# Tuning a nanobody against a DinB-like protein

The starting design was a 118-residue nanobody set against a largely helical surface of a DinB-like domain-containing protein from Bacillales. All structures and binding outcomes described here were computed rather than measured.

Target sequence: MLTRPTVNEYPPFYKRYIDLVPEQDLFSFLEQQSKEVDERLRDLPEDKWGYRYAPNKWRLKEVVGHIIDTELIMHFRLFHISRGDHAPLSGFDQEDYIQASPYGAYDPNSLLDYHKNVRQTTLSTLKGLTDDDWLKQGCIDDQPISTRSLAFIIAGHTLHHLNMIKEKYL

Starting nanobody: QVKLEESGGGLVQAGGSLRLSCAASGRTDELLYSGWFRQTPGKERELVAAIWLDDGSTHYADSVKGRFTISRDNAKSTVYLQMNSLKPEDTAVYYCAAAPEDPFGYYWGPGTQVTVSS

Modelled complex:
């Protein structure tokens, strides 16, 4: 059953992201969010993709790269937990990932296509989950988290960064 | 990398106060969230108090609300937990944690013991 996770299903840190997700069908929201990422960003001029709103901040291209990185990691964690695997999961250093990434060399349209492909893969995984799978809990860094919490985190984290892009980059 | 170091733990009488400090070093400008967790033997870590480093908003566990205050000094990359009106049930190892945007990448300090005697 895919309903909003209760506060006991995730570390309180994620409440900030989960609370951003509106009360509506999560699958429809994720599909529409993918369209919004594409529509908002695809027609931006090339120099905008290199823009940093302050000297020590990522380029817009790197922010989109971070959205992709995070969805890949959260999708893997979701997949892992949904299979009942209790093996410990590691965090990642988002700055190290961006510094090592190929995103600087991506054509912007290719980067947006990559995000679209990642979201389609996420949706395929989610559509395959049973009601019991949604309620399974894993343990990441000694903190419990449910499968459905990770799905809401993907949506909320992307929305957080879309809002930040609107405010700081556009 | 980020490294966290706690200080300020110890033994205190019930009703007393302690102030914990957590100093962060390394690439601290990427941190978004910091907080204090505590753990008693045989139990999972529980969040005590947290602070968002960008806007200063806070969160507290119900068991400590009104008694504990989390604060930050961004210039020193340090987060504090002021613990007042301490109770024996507050006895635990207190861990400082901090995270960038990915909360499953928590950096943890080594922990500091707080013991509240009756």
């Amino acid at each position: 059953m895919l309903t909003r996770p209760t506060v006991n299903e995730y570390p309180p840190f994620y409440k900030r992201y989960i609370d951003l997700v509106p009360e509506q069908d999560l699958f429809s929201f994720l599909e529409q969010q993918s369209k919004e990422v594409d529509e908002r960003l695809r027609d931006l001029p090339e120099d905008k993709w290199g823009y940093r709103y302050a000297p020590n901040k990522w380029r817009l291209k790197e922010v989109v790269g971070h959205i992709i990185d995070t969805e890949l990691i959260m999708h893997f964690r979701l997949f892992h937990i949904s299979r009942g695997d209790h093996a410990p999961l590691s965090g990642f250093d988002q700055e190290d990932y961006i510094q090592a990434s190929p995103y600087g060399a991506y054509d912007p349209n290719s980067l947006l296509d990559y995000h679209k492909n990642v979201r389609q893969t996420t949706l395929s995984t989610l559509k395959g989950l049973t009601d019991d799978d949604w309620l399974k809990q894993g343990c990441i860094d000694d903190q419990p988290i449910s499968t459905r919490s990770l799905a809401f985190i993907i949506a909320g984290h992307t929305l957080h960064h879309l809002n930040m892009i609107k405010e700081k980059y556009l | 990398q980020v490294k966290l170091e706690e200080s300020g733990g110890g033994l205190v009488q019930a009703g007393g106060s302690l102030r914990l400090s957590c100093a962060a070093s390394g690439r601290t400008d990427e941190l978004l969230y910091s907080g204090w967790f505590r753990q008693t033997p045989g139990k999972e870590r529980e969040l005590v108090a947290a602070i968002w480093l960008d806007d200063g908003s806070t969160h507290y566990a119900d068991s400590v609300k009104g008694r504990f205050t989390i604060s930050r000094d961004n210039a020193k990359s340090t987060v504090y937990l002021q613990m007042n009106s301490l109770k024996p049930e507050d006895t635990a190892v207190y861990y400082c944690a901090a995270a960038p945007e990915d909360p499953f990448g928590y950096y943890w300090g080594p922990g500091t013991q707080v013991t509240v005697s009756s």

Numbering runs sequentially along each chain, without an antibody scheme. The binder's Tyr33, Trp52 and Pro103, one from each binding loop (CDR1 to CDR3), gathered around target Phe13. Binder Asp54 and Asp55 formed salt bridges with target Arg16, as did binder Arg27 with target Asp93 and Asp96. Binder Phe104 rested against target Met74.

## 1. E101H/G105N

Variant E101H/G105N was predicted to preserve affinity. Binder His101 lay against target Gln94, replacing Glu101's backbone hydrogen bond to target Tyr17, while Asn105 found no lasting partner. Binder Arg27 lost its salt bridges, suggesting that they mattered little. The starting design was kept.

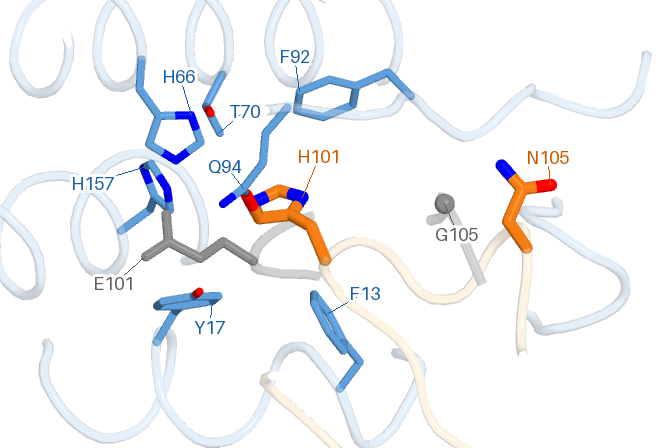
E101H/G105N, with old side chains gray, new ones orange and target residues, including Tyr17 and Gln94, blue. Each close-up shows one of several predicted models, with close polar atoms joined by dashes; the description keeps to bonds found in a majority of the models.

## 2. E30R/W52I

Within the binder, E30R/W52I decreased predicted affinity and was dropped. Arginine might have relieved the repulsion between binder Glu30 and target Asp93 and Glu95, but isoleucine removed the broad ring covering target Phe13 and Arg16. The variant could not be placed reliably, and neither change can be blamed alone.

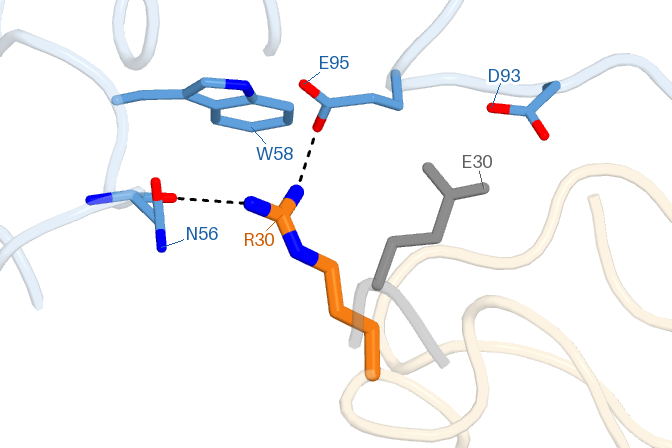
E30R with target Asn56, Trp58, Asp93 and Glu95.

## 3. P103S/G105K

P103S/G105K, compared with the best design so far, produced tighter predicted binding. Binder Pro103 had sat against target Phe13, Tyr14 and Tyr17, whereas serine only grazed the surface. Lys105 lay along target Gly91 and Phe92, where glycine had offered almost nothing.

New hydrogen bonds joined binder Glu101, Asp102 and Tyr106 to target His160, Tyr17 and Gln143, respectively, though Glu101 lost its bond to Tyr17. Replacing a rigid proline and a flexible glycine may have let CDR3 settle differently. Both changes were carried forward.

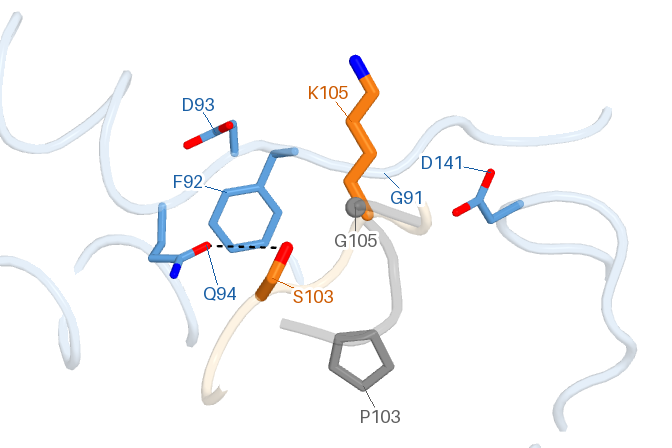
P103S/G105K near target Gly91, Phe92 and Gln94, with the old binder laid onto the new pose.

## 4. Y33H/S103N

For Y33H/S103N, predicted affinity was lower than for the best design so far. Binder His33 met target Phe13 as tyrosine had, and Asn103 replaced serine's light touch with a hydrogen bond to the backbone of target Phe92. These contacts did not explain the decline, and the pair was discarded.

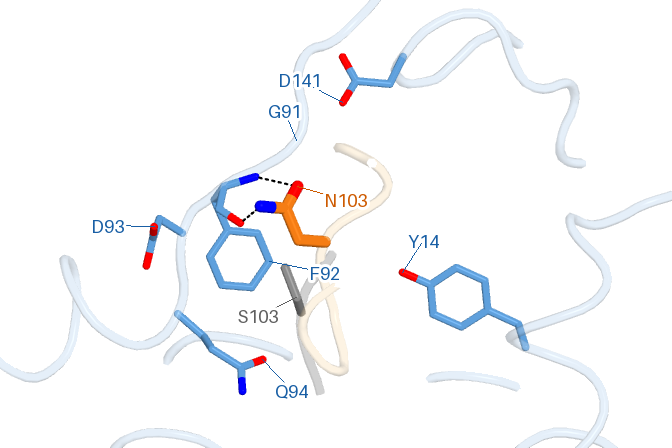
S103N with target Gly91, Phe92, Asp93 and Gln94.

## 5. S103N

Variant S103N was predicted to lower affinity on its own. With asparagine, the binder had no dependable placement. Serine had only brushed target Phe13, Phe92 and Gln94, so its small size may have suited the loop's shape. Ser103 stayed.

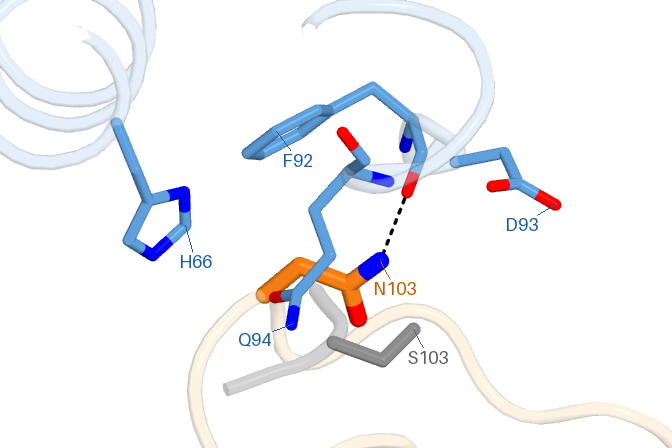
S103N with target His66, Phe92, Asp93 and Gln94.

## 6. Y33W

The Y33W change decreased the binder's modelled affinity and was not kept. Tryptophan retained the contact with target Phe13 and also reached Pro12, but binder Tyr106 lost its backbone hydrogen bond to target Asp141. The larger ring may have disturbed the fit of its neighbours.

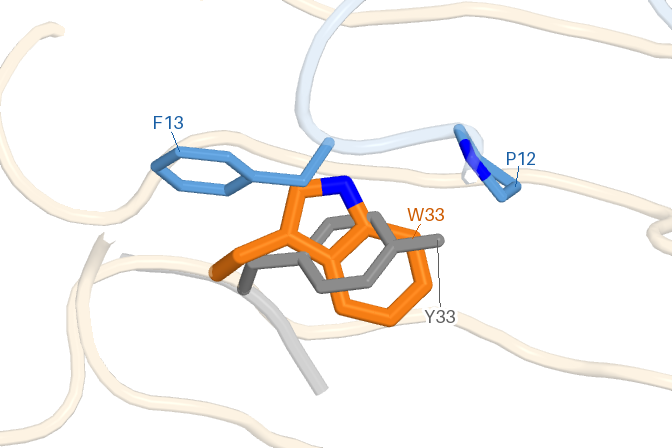
Y33W with target Pro12 and Phe13.

## 7. S57Y/Y107W

S57Y/Y107W gave looser predicted binding than the best design so far. Binder Tyr57 leaned on target Arg16, which serine had hardly reached, and hydrogen-bonded to target Asp19. Trp107 lost tyrosine's faint contact with target Asp93.

The binder also shifted, taking its Phe37 off target Gln143 and its His59 off target Pro12. Local gains may have cost the wider fit, and neither change was kept.

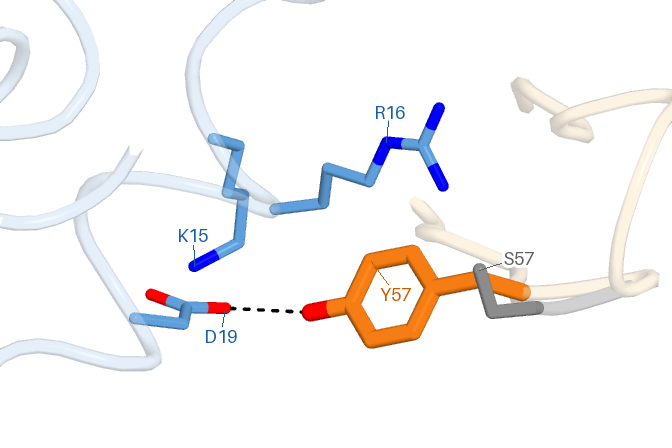
S57Y near target Lys15, Arg16 and Asp19, with the old binder laid onto the new pose.

## 8. Y33F

For Y33F, computed affinity was similar to that of the best design so far. Phenylalanine kept target Phe13 and added Pro12, so the tyrosine hydroxyl seemed dispensable. Binder Tyr106 lost its hydrogen bonds to target Asp141 and Gln143, which suggests that the Asp141 bond alone did not explain the Y33W result. Tyr33 was retained.

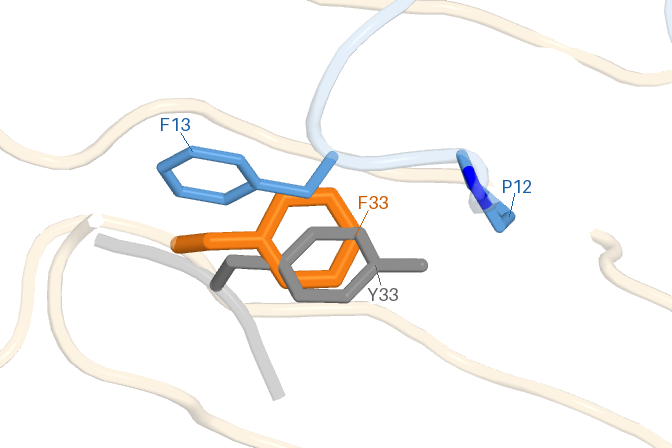
Y33F with target Pro12 and Phe13.

## 9. D102E/S103D

Variant D102E/S103D came out as affinity-lowering in the prediction and was set aside. Binder Asp102 had hydrogen-bonded to target Tyr17 and His161 while touching His66. A longer acid might fit that polar site poorly, or Asp103 might be unwelcome in serine's place, but no trustworthy pose emerged to show either.

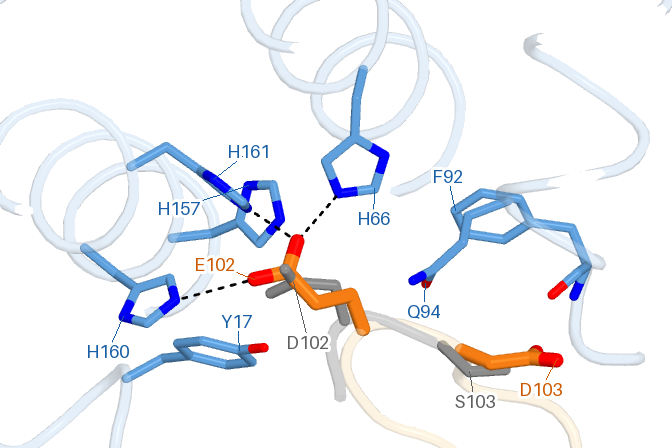
D102E/S103D with target Tyr17, His66, Gln94 and His161.

## 10. P100V/Y106S

Within the binder, P100V/Y106S reduced expected affinity and was dropped. Pro100 had only skimmed target Phe13 and Gln94, whereas Tyr106 had engaged target Asp141 and Gln143. Losing the tyrosine ring or the proline's rigidity could have mattered, but the variant's placement was too uncertain to interpret.

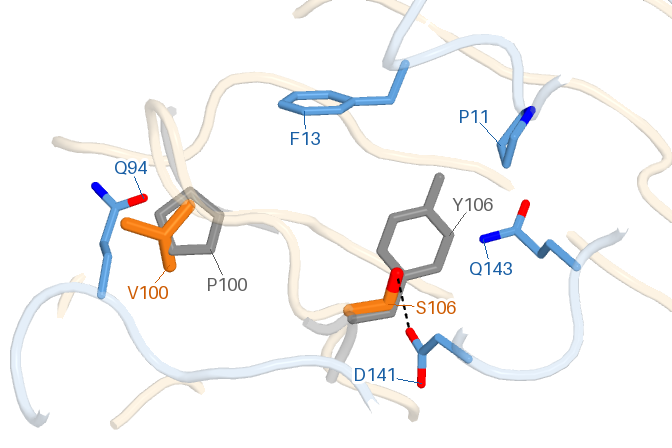
P100V/Y106S with target Phe13, Gln94, Asp141 and Gln143.

## 11. E30I/S34A/S57D

E30I/S34A/S57D produced predicted binding about equivalent to the best design so far, which stayed unchanged. Binder positions 30 and 34 had no persistent target contact before or after, and position 57 lost only a glancing one with target Arg16. Such peripheral positions plausibly tolerate varied chemistry.

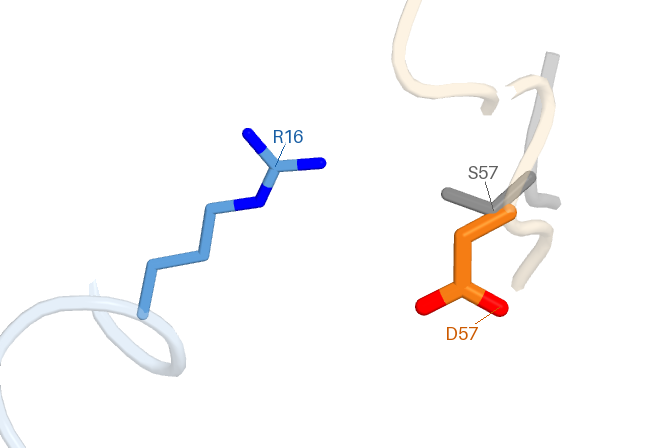
S57D with target Arg16.

## 12. Y33W/D102N

For Y33W/D102N, predicted affinity was lower, and the pair was not kept. Binder Trp33 again spanned target Pro12 and Phe13. Neutral Asn102 exchanged aspartate's hydrogen bonds to target Tyr17 and His161 for bonds to His66, Gln94 and His157. Because Y33W was already unfavorable alone, the effect of removing the charge remained unclear.

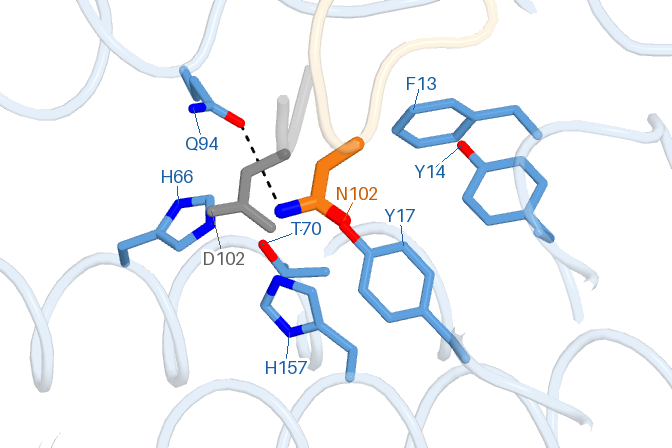
D102N with target Tyr17, His66, Gln94 and His157.

## 13. S57D/P100K/E101K

Variant S57D/P100K/E101K was predicted to enhance affinity. Binder Asp57 again had no stable partner, and Lys100, like proline, only brushed target Phe13. Lys101 kept the backbone hydrogen bond to target Gln94, while the bond to target His160 passed from binder Glu101 to Asp102.

A more positive CDR3 may suit a site bearing target Asp93, Glu95 and Asp141, although neither lysine formed a salt bridge. No single change can be credited, and all three were carried forward.

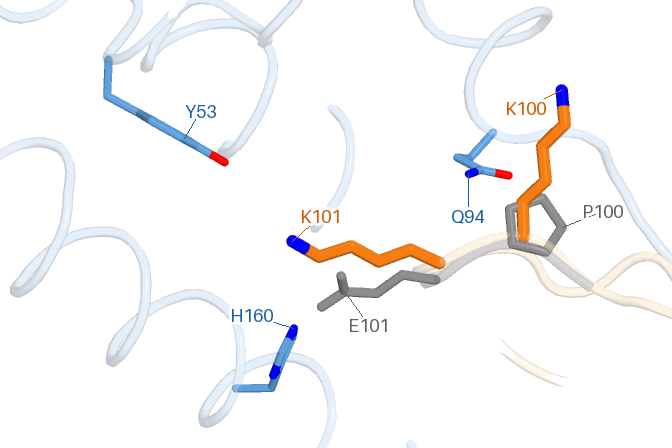
P100K/E101K with target Tyr53, Gln94 and His160.

## 14. W52F/F104L

The W52F/F104L changes sharply decreased predicted affinity and were discarded. Binder Phe104 had nestled among target Phe13, Tyr14, Tyr17, Thr70, Met74, Phe92 and His157, while Trp52 had covered target Pro12 and Arg16. Shrinking both left no credible pose. Leucine probably underfilled the aromatic pocket, but its effect cannot be separated from that of W52F.

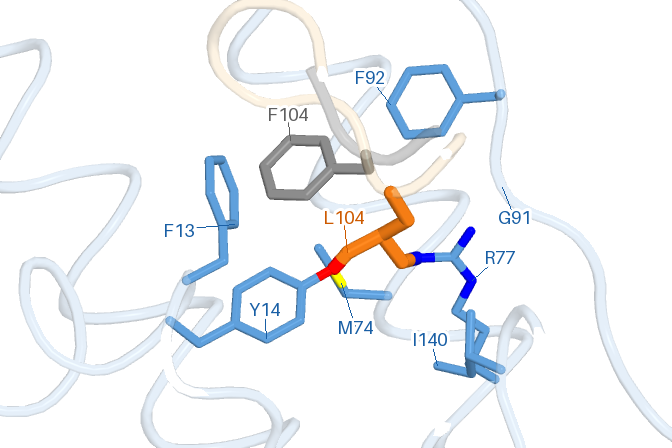
F104L with target Phe13, Tyr14, Met74 and Phe92.

## 15. A99L

A99L, compared with the best design so far, produced much tighter predicted binding and was kept. Alanine had scarcely reached target Phe13, whereas leucine pressed against it. Burying more of that ring apparently outweighed the loss of binder Trp52's contact with target Pro12 and binder Phe104's backbone hydrogen bond to target Phe92.

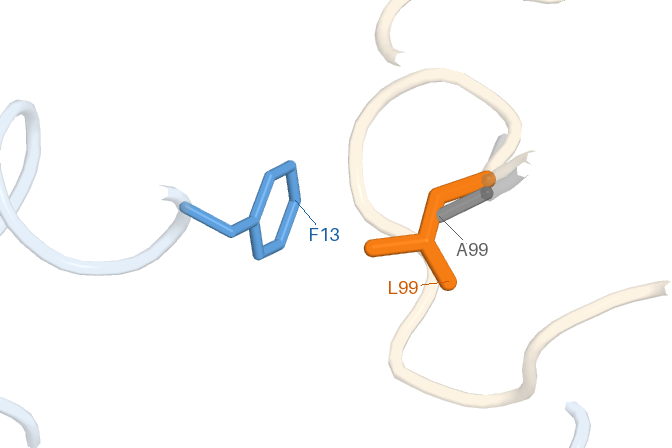
A99L with target Phe13.

## The final design

The best design overall carried S57D/A99L/P100K/E101K/P103S/G105K. It was predicted to bind far better than the start, with a confidently modelled interface.

Final sequence: QVKLEESGGGLVQAGGSLRLSCAASGRTDELLYSGWFRQTPGKERELVAAIWLDDGDTHYADSVKGRFTISRDNAKSTVYLQMNSLKPEDTAVYYCAALKKDSFKYYWGPGTQVTVSS

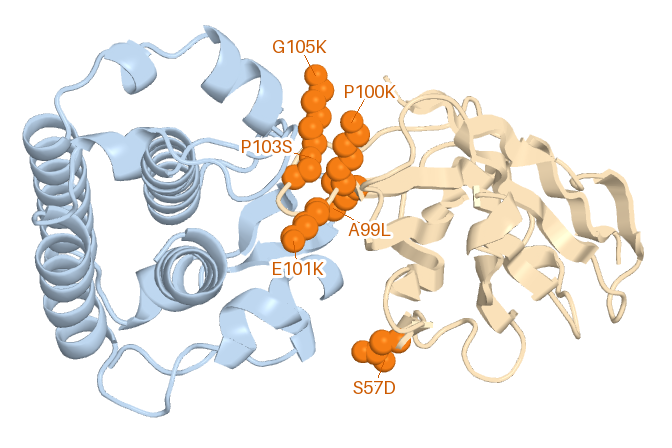
The final complex, with the target pale blue, the binder pale orange and side chains that differ from the start as orange spheres.

## What this target wants

The predictions favor hydrophobic cover for target Phe13, supplied by binder Leu99, Trp52 and a tyrosine or phenylalanine at 33, with binder Phe104 filling the adjacent aromatic pocket. Leucine at 99 was the only gain traced to a single change.

Around that core, they favor keeping binder Asp54 and Asp55 against target Arg16, Asp102 beside target His160 and His161, and Tyr106 at target Asp141 and Gln143. A small serine at binder position 103 and lysines at 100, 101 and 105 also fared well, though they arrived in combinations.

The predictions argue against tryptophan at binder position 33 and asparagine at 103. From paired changes, they also discourage shrinking 52 and 104, enlarging 57 and 107, and making D102E/S103D or P100V/Y106S. Several unfavorable variants gained contacts, so judge each new contact by how the whole interface responds.